The target was a type II toxin-antitoxin system YafQ family toxin from Lactobacillaceae.

Target sequence: MRYQVKISKGFWESAKKLKQKYTNEEFSDIIEEIRESIILLANDGRLPEEYQDHILRRSPYLNHHEYHLYDDDVLVIYVRNENHLYLRFVEVTDHATLNKNSN

Starting binder sequence: RRRRRRRRRSSRALRARLLEELAQYYQIALEQIEEIRNDPDLSPEERREAYEFVDELFIGAYEELAAELAAEEAQ

Predicted complex (target, then binder):
């Protein structure tokens, strides 16, 4: 893998909250998409265009990357460090939760 | 002959790809498990939940991929 993967405590915590919004079957599908996106990023340093990966321009996630999963219902936020070649996965959430946290 | 040659080369390429994915899932899972074990800020319940998430994300996929590889070897 080109990049080392780091998954933060905030990612685990946000995933737990996200799990409560879906059935077990739906969340299993989301988990598969998360896993696939992590492997693609770790191998290639980029995602296919359908993920709509882009850099956020506002606090609190200034210069973080955001991409879309699960028919655009689920958002993943990560940081790429080119100096140390790692990806840090910060949060997995939805639009409503993300807007609430952007004070 | 083309079919036979294609099948053999495809099988070897598939095996190599599956082995690489297997190694990637395993590596990421081990690193996350170590970080969870050593995190002083996690309660016992939070630690258990984090382990369950690593299991869902990587270990389950590892087991499915290993089974696929074993099925390919049996043929």
């Amino acid at each position: 893998m080109r990049y080392q993967v780091k998954i933060s405590k905030g990612f685990w915590e946000s995933a737990k909250k996200l799990k409560q919004k879906y059935t077990n079957e739906e969340f299993s599908d989301i988990i598969e998409e998360i896993r696939e996106s992590i492997i693609l990023l770790a191998n290639d340093g980029r995602l296919p265009e359908e993920y709509q990966d882009h850099i956020l321009r506002r606090s609190p996630y200034l210069n973080h990357h955001e991409y879309h999963l699960y028919d655009d219902d689920v958002l993943v936020i990560y940081v790429r460090n080119e100096n140390h070649l790692y990806l840090r996965f910060v949060e997995v959430t939805d639009h409503a939760t993300l807007n609430k946290n952007s004070n | 002959r083309r079919r036979r040659r294609r099948r053999r080369r495809s099988s070897r390429a598939l095996r190599a790809r599956l082995l690489e994915e297997l190694a990637q899932y395993y590596q990421i899972a081990l690193e996350q498990i170590e970080e969870i074990r050593n995190d002083p800020d996690l309660s016992p319940e939070e630690r258990r939940e984090a382990y369950e998430f690593v299991d869902e994300l990587f270990i389950g996929a590892y087991e499915e991929l290993a089974a696929e590889l074993a099925a390919e070897e049996a043929q």

Nothing here rests on a binding experiment: every structure and every outcome was computed.

## Round 1: Q24T

Q24, in the binder's first helix, packed against target M1 and hydrogen-bonded to target N43. With threonine in its place, the design was predicted to bind worse. T24 touched target I39 instead, while binder R2 picked up a backbone hydrogen bond to target D71. Threonine was probably too short to reach N43, at some cost to this version of the interface. The starting design remained the baseline.

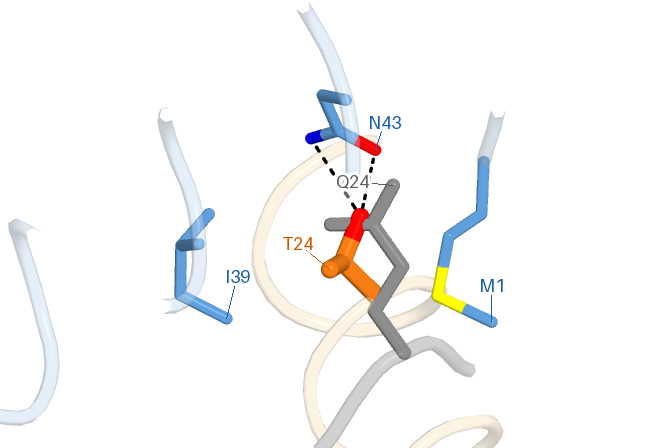
Q24T beside target M1, I39 and N43, with the old side chain in gray, the new one in orange and target residues in blue. The close-ups each come from a single predicted structure, whose polar contacts are dashed; the text follows the consensus of the predictions, so the two can differ.

## Round 2: Q32N

Further along the first helix, Q32 hydrogen-bonded to the backbone of target V5 and I7 and packed on I7. Shortening it to asparagine was predicted to strengthen binding, and Q32N entered the baseline. N32 kept the same contacts, so they did not explain the gain. A small resettling may have helped: binder Q27 reached target M1 and binder F53 reached target I7, although binder F58 left target R35.

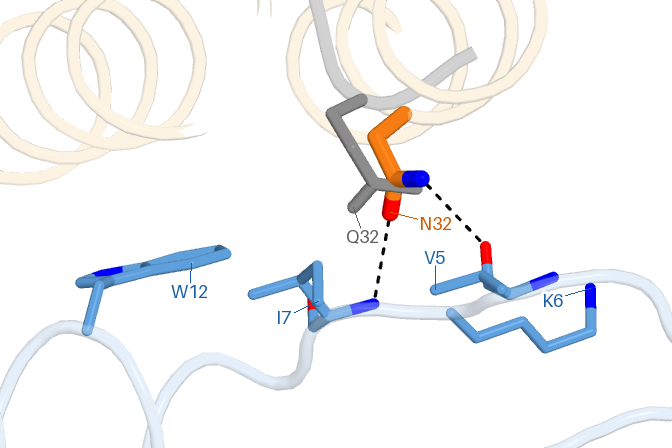
Q32N with target V5, K6, I7 and W12.

## Round 3: L57V+F58E

These neighbors sat in the binder's second helix. L57 packed on target I31, I34 and R35, with a backbone hydrogen bond to R35, while F58 lay against target I7 and I38. The variant was predicted to bind far more weakly and was dropped. It could not be placed on the target with any confidence. Shrinking one hydrophobic side chain and charging the other probably spoiled the fit to this isoleucine-rich patch, though their separate effects were unknown.

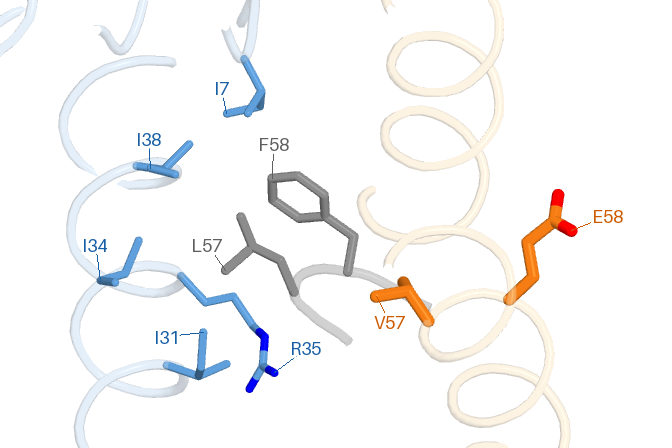
L57V+F58E laid onto the baseline's pose, with target I7, I31, I34, R35 and I38.

## Round 4: R1M

R1, at the binder's N-terminus, had no lasting contact with the target. Replacing it with methionine left predicted binding about the same, and the baseline stood. The methionine found no steady partner either, although binder F58 regained target R35. This end of the chain seemed to contribute little.

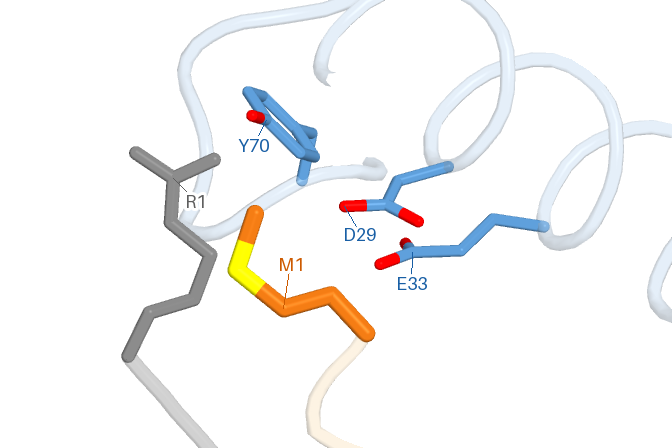
R1M, with the old binder laid onto the new pose, near target D29, E33 and Y70.

## Round 5: E63R

E63, in the second helix, made no steady contact with the target. The charge-reversed variant outperformed the baseline in silico and replaced it. R63 did not engage the target either. Elsewhere, binder Q24 gained target I39, binder E56 gained target I31, and binder F58 traded target I7 for R35. Any explanation was indirect, perhaps a change in overall charge or in how the helix settled.

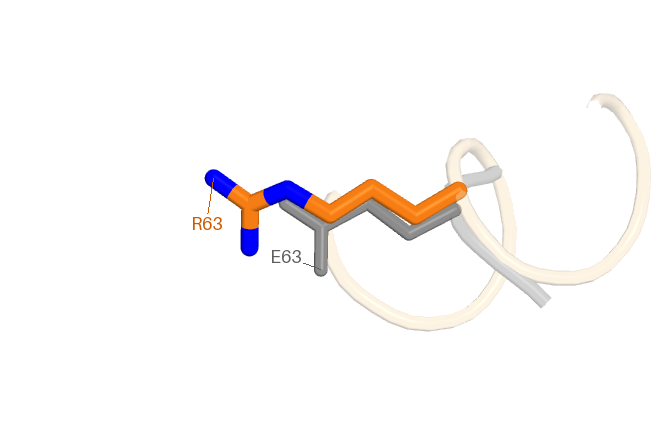
E63R, with no target residue close enough to be drawn.

## Round 6: E46L+E56D

Early in the second helix, E46 formed a salt bridge with target K9 but also lay near the like-charged target E13. E56 packed on target I31 and made a backbone hydrogen bond to target R35. Together, the mutations made little difference to predicted binding and were not kept.

L46 packed on target W12 and E13, while D56 retained the hydrogen bond but lost I31. New packing and relief from repulsion may have balanced the lost salt bridge and I31 contact.

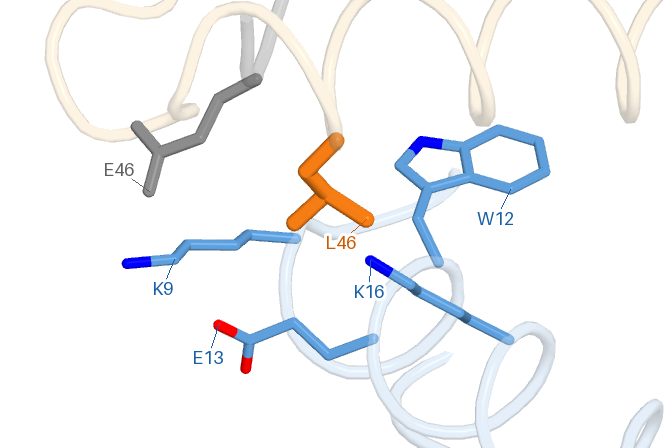
E46L with target K9, W12, E13 and K16.

## Round 7: F58A

The ring of binder F58 rested on target R35 and I38. Cutting it back to alanine was predicted to weaken binding greatly, so phenylalanine stayed. A58 no longer held any target residue, binder E56 lost its backbone hydrogen bond to target R35, and binder E64 came near the like-charged target E32. This single mutation suggested that the site needed a large hydrophobic side chain, and that F58E could have accounted for much of round 3.

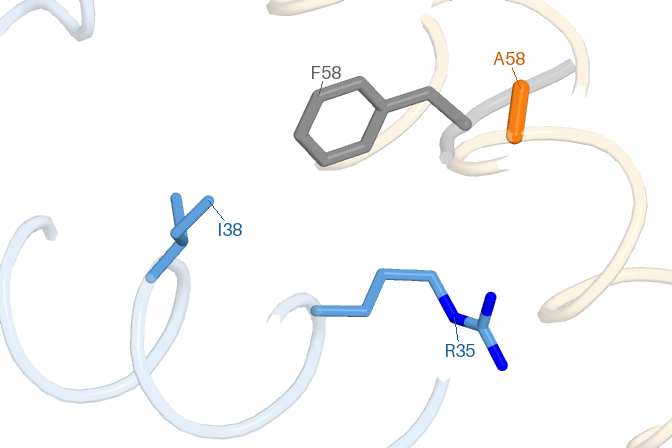
F58A with target R35 and I38.

## Round 8: A50I

A50, in the second helix, packed against target W12. The isoleucine variant underperformed by a wide margin in silico and was discarded. I50 still touched W12, and binder V54 and L57 now did too. However, binder L42 lost W12, binder F53 lost target I7, and binder E56 lost its hydrogen bond to target R35. The branched side chain probably crowded the tryptophan and disturbed the surrounding fit, which the new contacts could not repay.

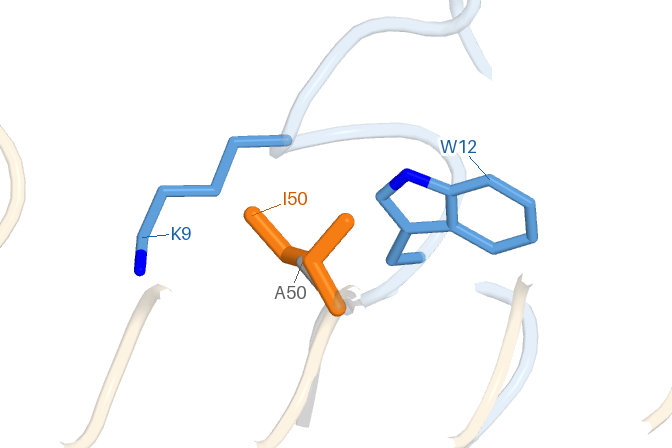
A50I with target K9 and W12.

## Round 9: Q24V+Q27F

Both first-helix glutamines touched target M1, and Q24 also packed on target I39 and hydrogen-bonded to target N43. The double mutant was predicted to bind more weakly, leaving the baseline unchanged. V24 kept only I39, and F27 found no steady partner. Hydrophobic replacements had thus lost both M1 and the hydrogen bond, a plausible cause that could not be pinned on either mutation alone.

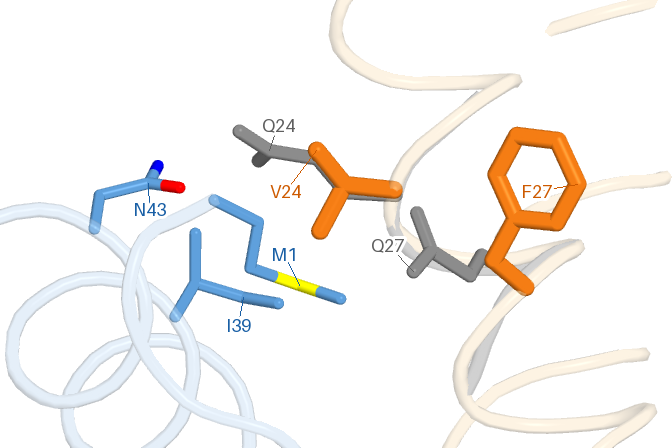
Q24V+Q27F with target M1, I39 and N43.

## Round 10: A50G+E56L

Binder A50 lay against target W12, while binder E56 touched target I31 and hydrogen-bonded through its backbone to target R35. This pair was predicted to bind more tightly, and both mutations were carried forward.

G50 only grazed W12, but binder I36 now packed on it. L56 preserved both of the glutamate's contacts. Glycine may have given the tryptophan room, consistent with round 8, and leucine was a more natural partner for an isoleucine. Neither mutation was tested alone.

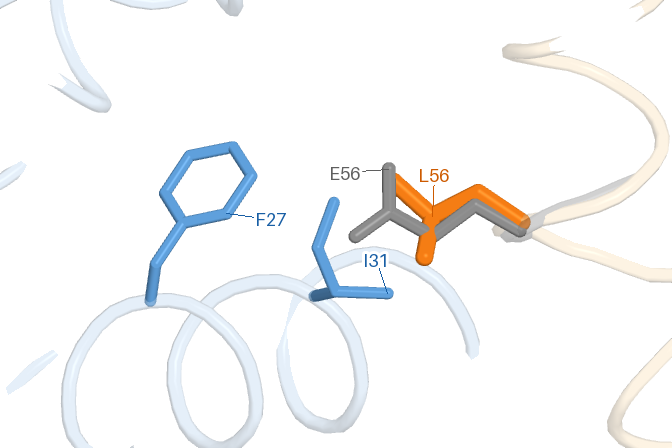
E56L with target F27 and I31.

## Round 11: Y25F+E64R

Y25, in the first helix, packed on target R35 and I39, whereas E64, in the second, had no steady target contact. The combination was predicted to bind worse and was set aside. F25 kept the tyrosine's packing, R64 brushed target R35, and binder F58 shifted from R35 to target I7. The missing hydroxyl or the added positive charge could have mattered, but the contacts did not settle which.

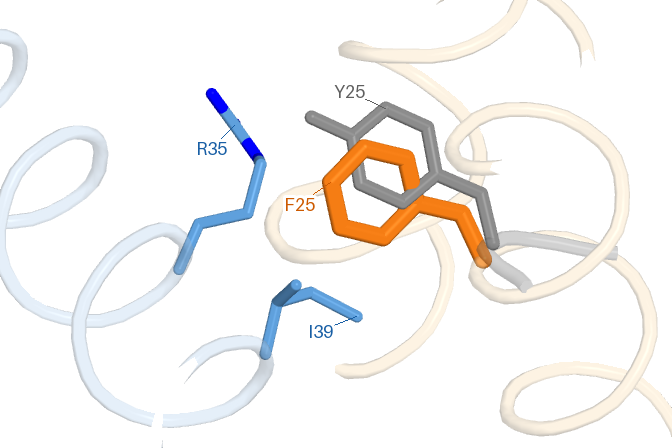
Y25F with target R35 and I39.

## Round 12: R1M+E20R+E64R

None of these binder residues, at the N-terminus and in the first and second helices respectively, engaged the target steadily. The triple mutant performed about like the baseline in silico and was not adopted. M1 and R20 of the binder remained free of steady contacts, and R64 sat near the like-charged target R35. Positive charge at position 64 seemed tolerable, at least in this company.

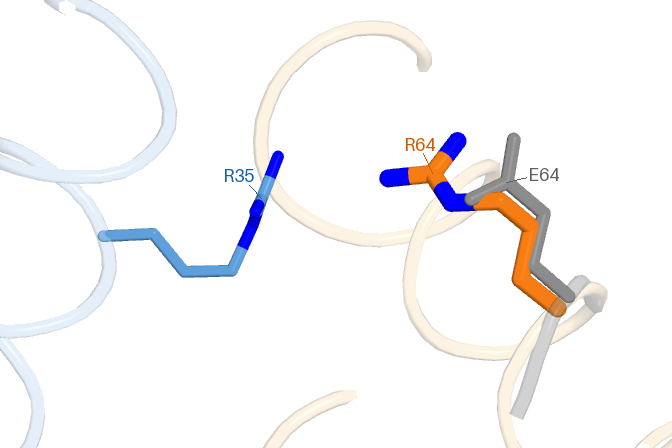
E64R with target R35.

## Round 13: E46M+L57Y

Binder E46 packed and formed a salt bridge with target K9, close to target E13. Binder L57 packed on target I34 and R35, with a backbone hydrogen bond to R35. Changing both was predicted to weaken binding, and the baseline was retained.

M46 touched K9 without the salt bridge. Y57 packed on target I31 and I34 and kept its hydrogen bond, but binder L56 lost its own to R35 and binder F58 lost target I38. Since round 6 had tolerated a nonpolar residue at 46, the bulky tyrosine was the likelier cause, perhaps by displacing its neighbors.

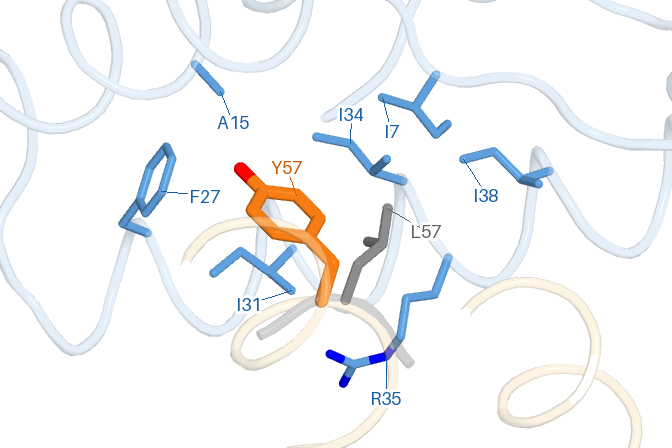
L57Y with target I7, A15, F27, I31, I34, R35 and I38.

## Round 14: R2Y

R2 belonged to the binder's arginine-rich tail and had no steady target partner. Predicted binding was essentially unchanged with tyrosine, so arginine stayed. Y2 formed no lasting contact, again suggesting that the tip of the tail lay outside the working interface.

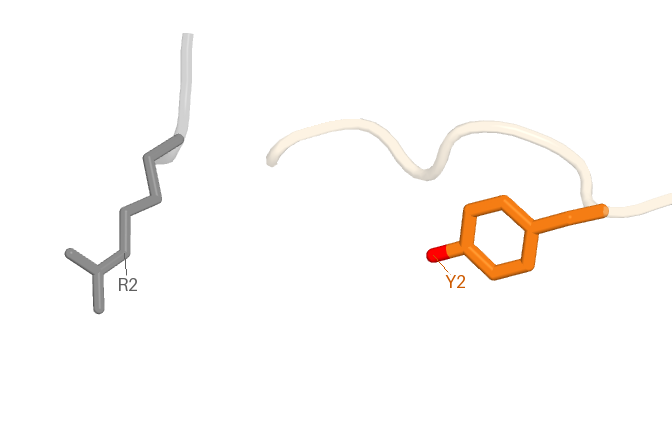
R2Y, with the old binder laid onto the new pose and no target residue close enough to be drawn.

## Round 15: F53V+A61D

In the second helix, F53 reached target I7, F11, W12, A15 and I31, while A61 packed on target R35. The variant was predicted to bind much worse and was not kept. V53 touched only W12. D61 formed a salt bridge with R35, but binder L57 moved off R35 toward target I7 and I31. Either lost aromatic packing or a charge intruding on the packing around R35 could have outweighed the new salt bridge.

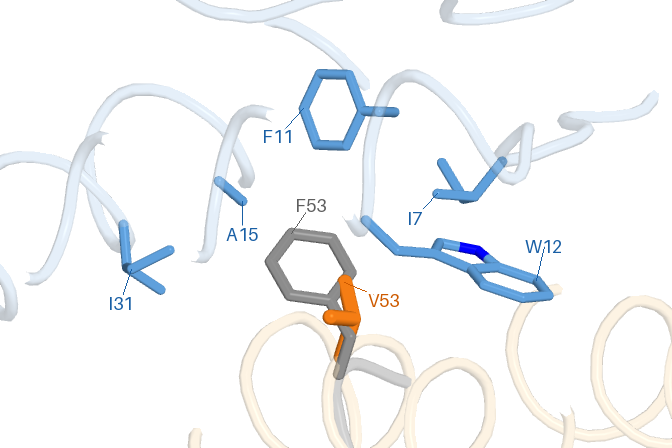
F53V with target I7, F11, W12, A15 and I31.

## Round 16: Q24T+F53V

Binder Q24 packed on target M1 and I39 and hydrogen-bonded to target N43, and binder F53 spanned the hydrophobic patch around target W12. With both shortened, the design was predicted to bind about as well as the baseline, which stayed in place.

T24 touched only M1, and V53 held target F11 and W12. Binder L57 gained target I31, binder F58 gained target I7, and binder E31 reached target Q4, perhaps compensating. This pointed toward A61D as the main liability in round 15, and suggested that the cost of Q24T depended on its context.

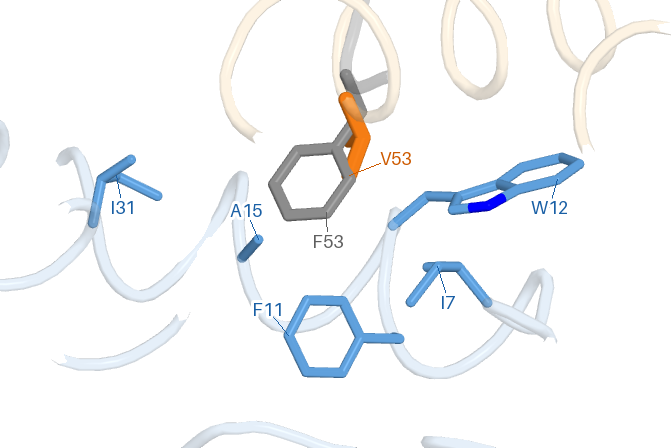
F53V with target I7, F11, W12, A15 and I31.

## Round 17: E64R

Binder E64 had no steady contact with the target. Mutated alone, it had no appreciable effect on predicted binding, and glutamate was retained. R64 again lay near target R35 without an evident penalty. That made Y25F the probable source of the loss in round 11, implying that the tyrosine hydroxyl mattered in a way the contacts did not reveal.

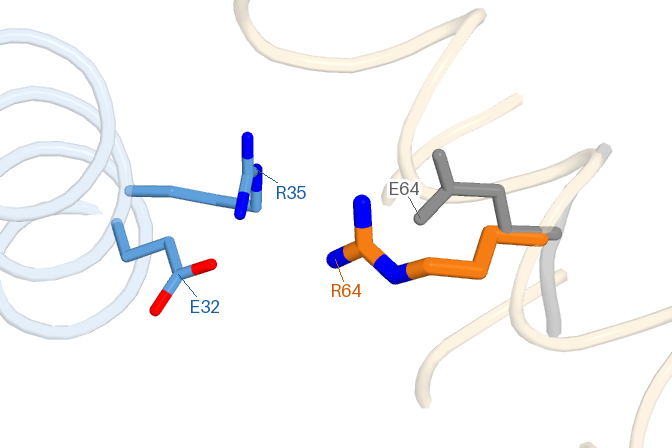
E64R with target E32 and R35.

## Round 18: Y26R+N32W+D39N

Binder Y26, in the first helix, and D39, in the connecting loop, had no steady target contacts. Binder N32 hydrogen-bonded to the backbone of target V5 and I7 and packed on I7. The triple mutant was predicted to bind better and became the baseline.

R26 and N39 stayed out of steady contact. W32 kept the hydrogen bond to V5 and packed on target V5, K6, I7 and I38. Binder E35 took up a hydrogen bond to the I7 backbone and switched its salt bridge from target K6 to R88, while binder L56 lost its hydrogen bond to target R35. Tryptophan's ability to donate a hydrogen bond while covering hydrophobic surface was a plausible reason for the gain, though it was never tested alone.

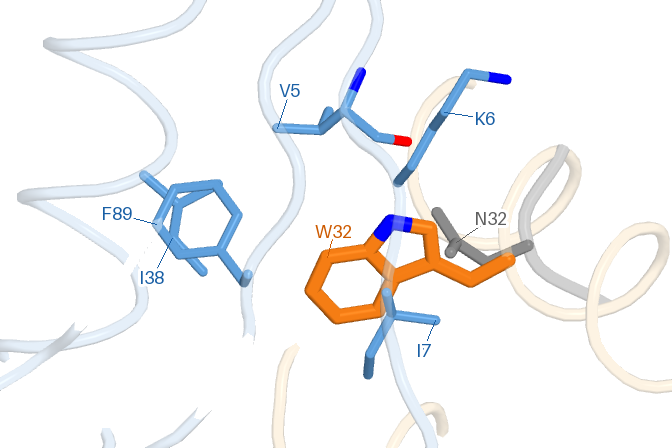
N32W with target V5, K6, I7, I38 and F89.

## What the target favors

The round 18 design was the best overall, differing from the start by Y26R+Q32W+D39N+A50G+E56L+E63R. It was predicted to bind far more tightly than the starting binder, with a confidently modelled interface.

Final binder sequence: RRRRRRRRRSSRALRARLLEELAQYRQIALEWIEEIRNNPDLSPEERREGYEFVDLLFIGAYRELAAELAAEEAQ

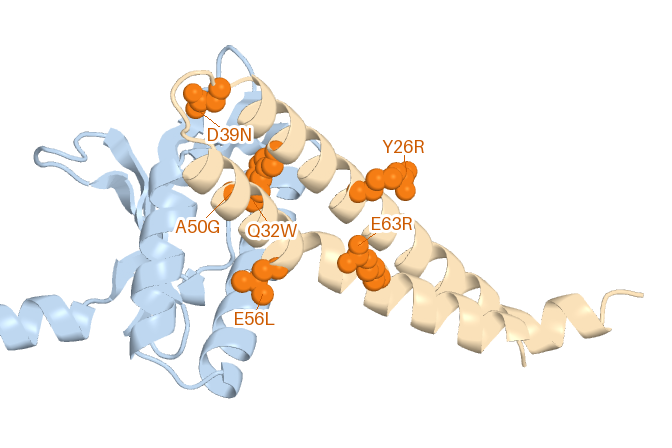
The final complex, with the target in pale blue, the binder in pale orange and side chains that differ from the start as orange spheres.

The predictions favor a hydrophobic face on the binder's second helix against target I31, I34, R35, I38 and I39. It calls for a large ring at binder 58, leucine at 57 and probably 56, and a small, uncharged residue at 61. Binder 50 should stay tiny to accommodate target W12. Phenylalanine at binder 53 covers the patch around that tryptophan, although valine was tolerated in one combination.

On the first helix, the predictions favor a side chain at 32 that hydrogen-bonds to the target strand at V5, with tryptophan adding broad packing. They also favor tyrosine at 25 and, less firmly, glutamine at 24 facing target N43. Binder E35, E46 and E49 pair with target R88, K9 and K16 respectively, though E46 appeared replaceable. Arginine at binder 63 helped without direct contact, while positions 1, 2, 20 and 64 seemed permissive.

The clearest things to avoid are shrinking binder 58 and adding bulk at 50. Evidence from combined mutations also argues against an acid at 58 or 61, even one that gains a salt bridge, and against valine or tyrosine at 57.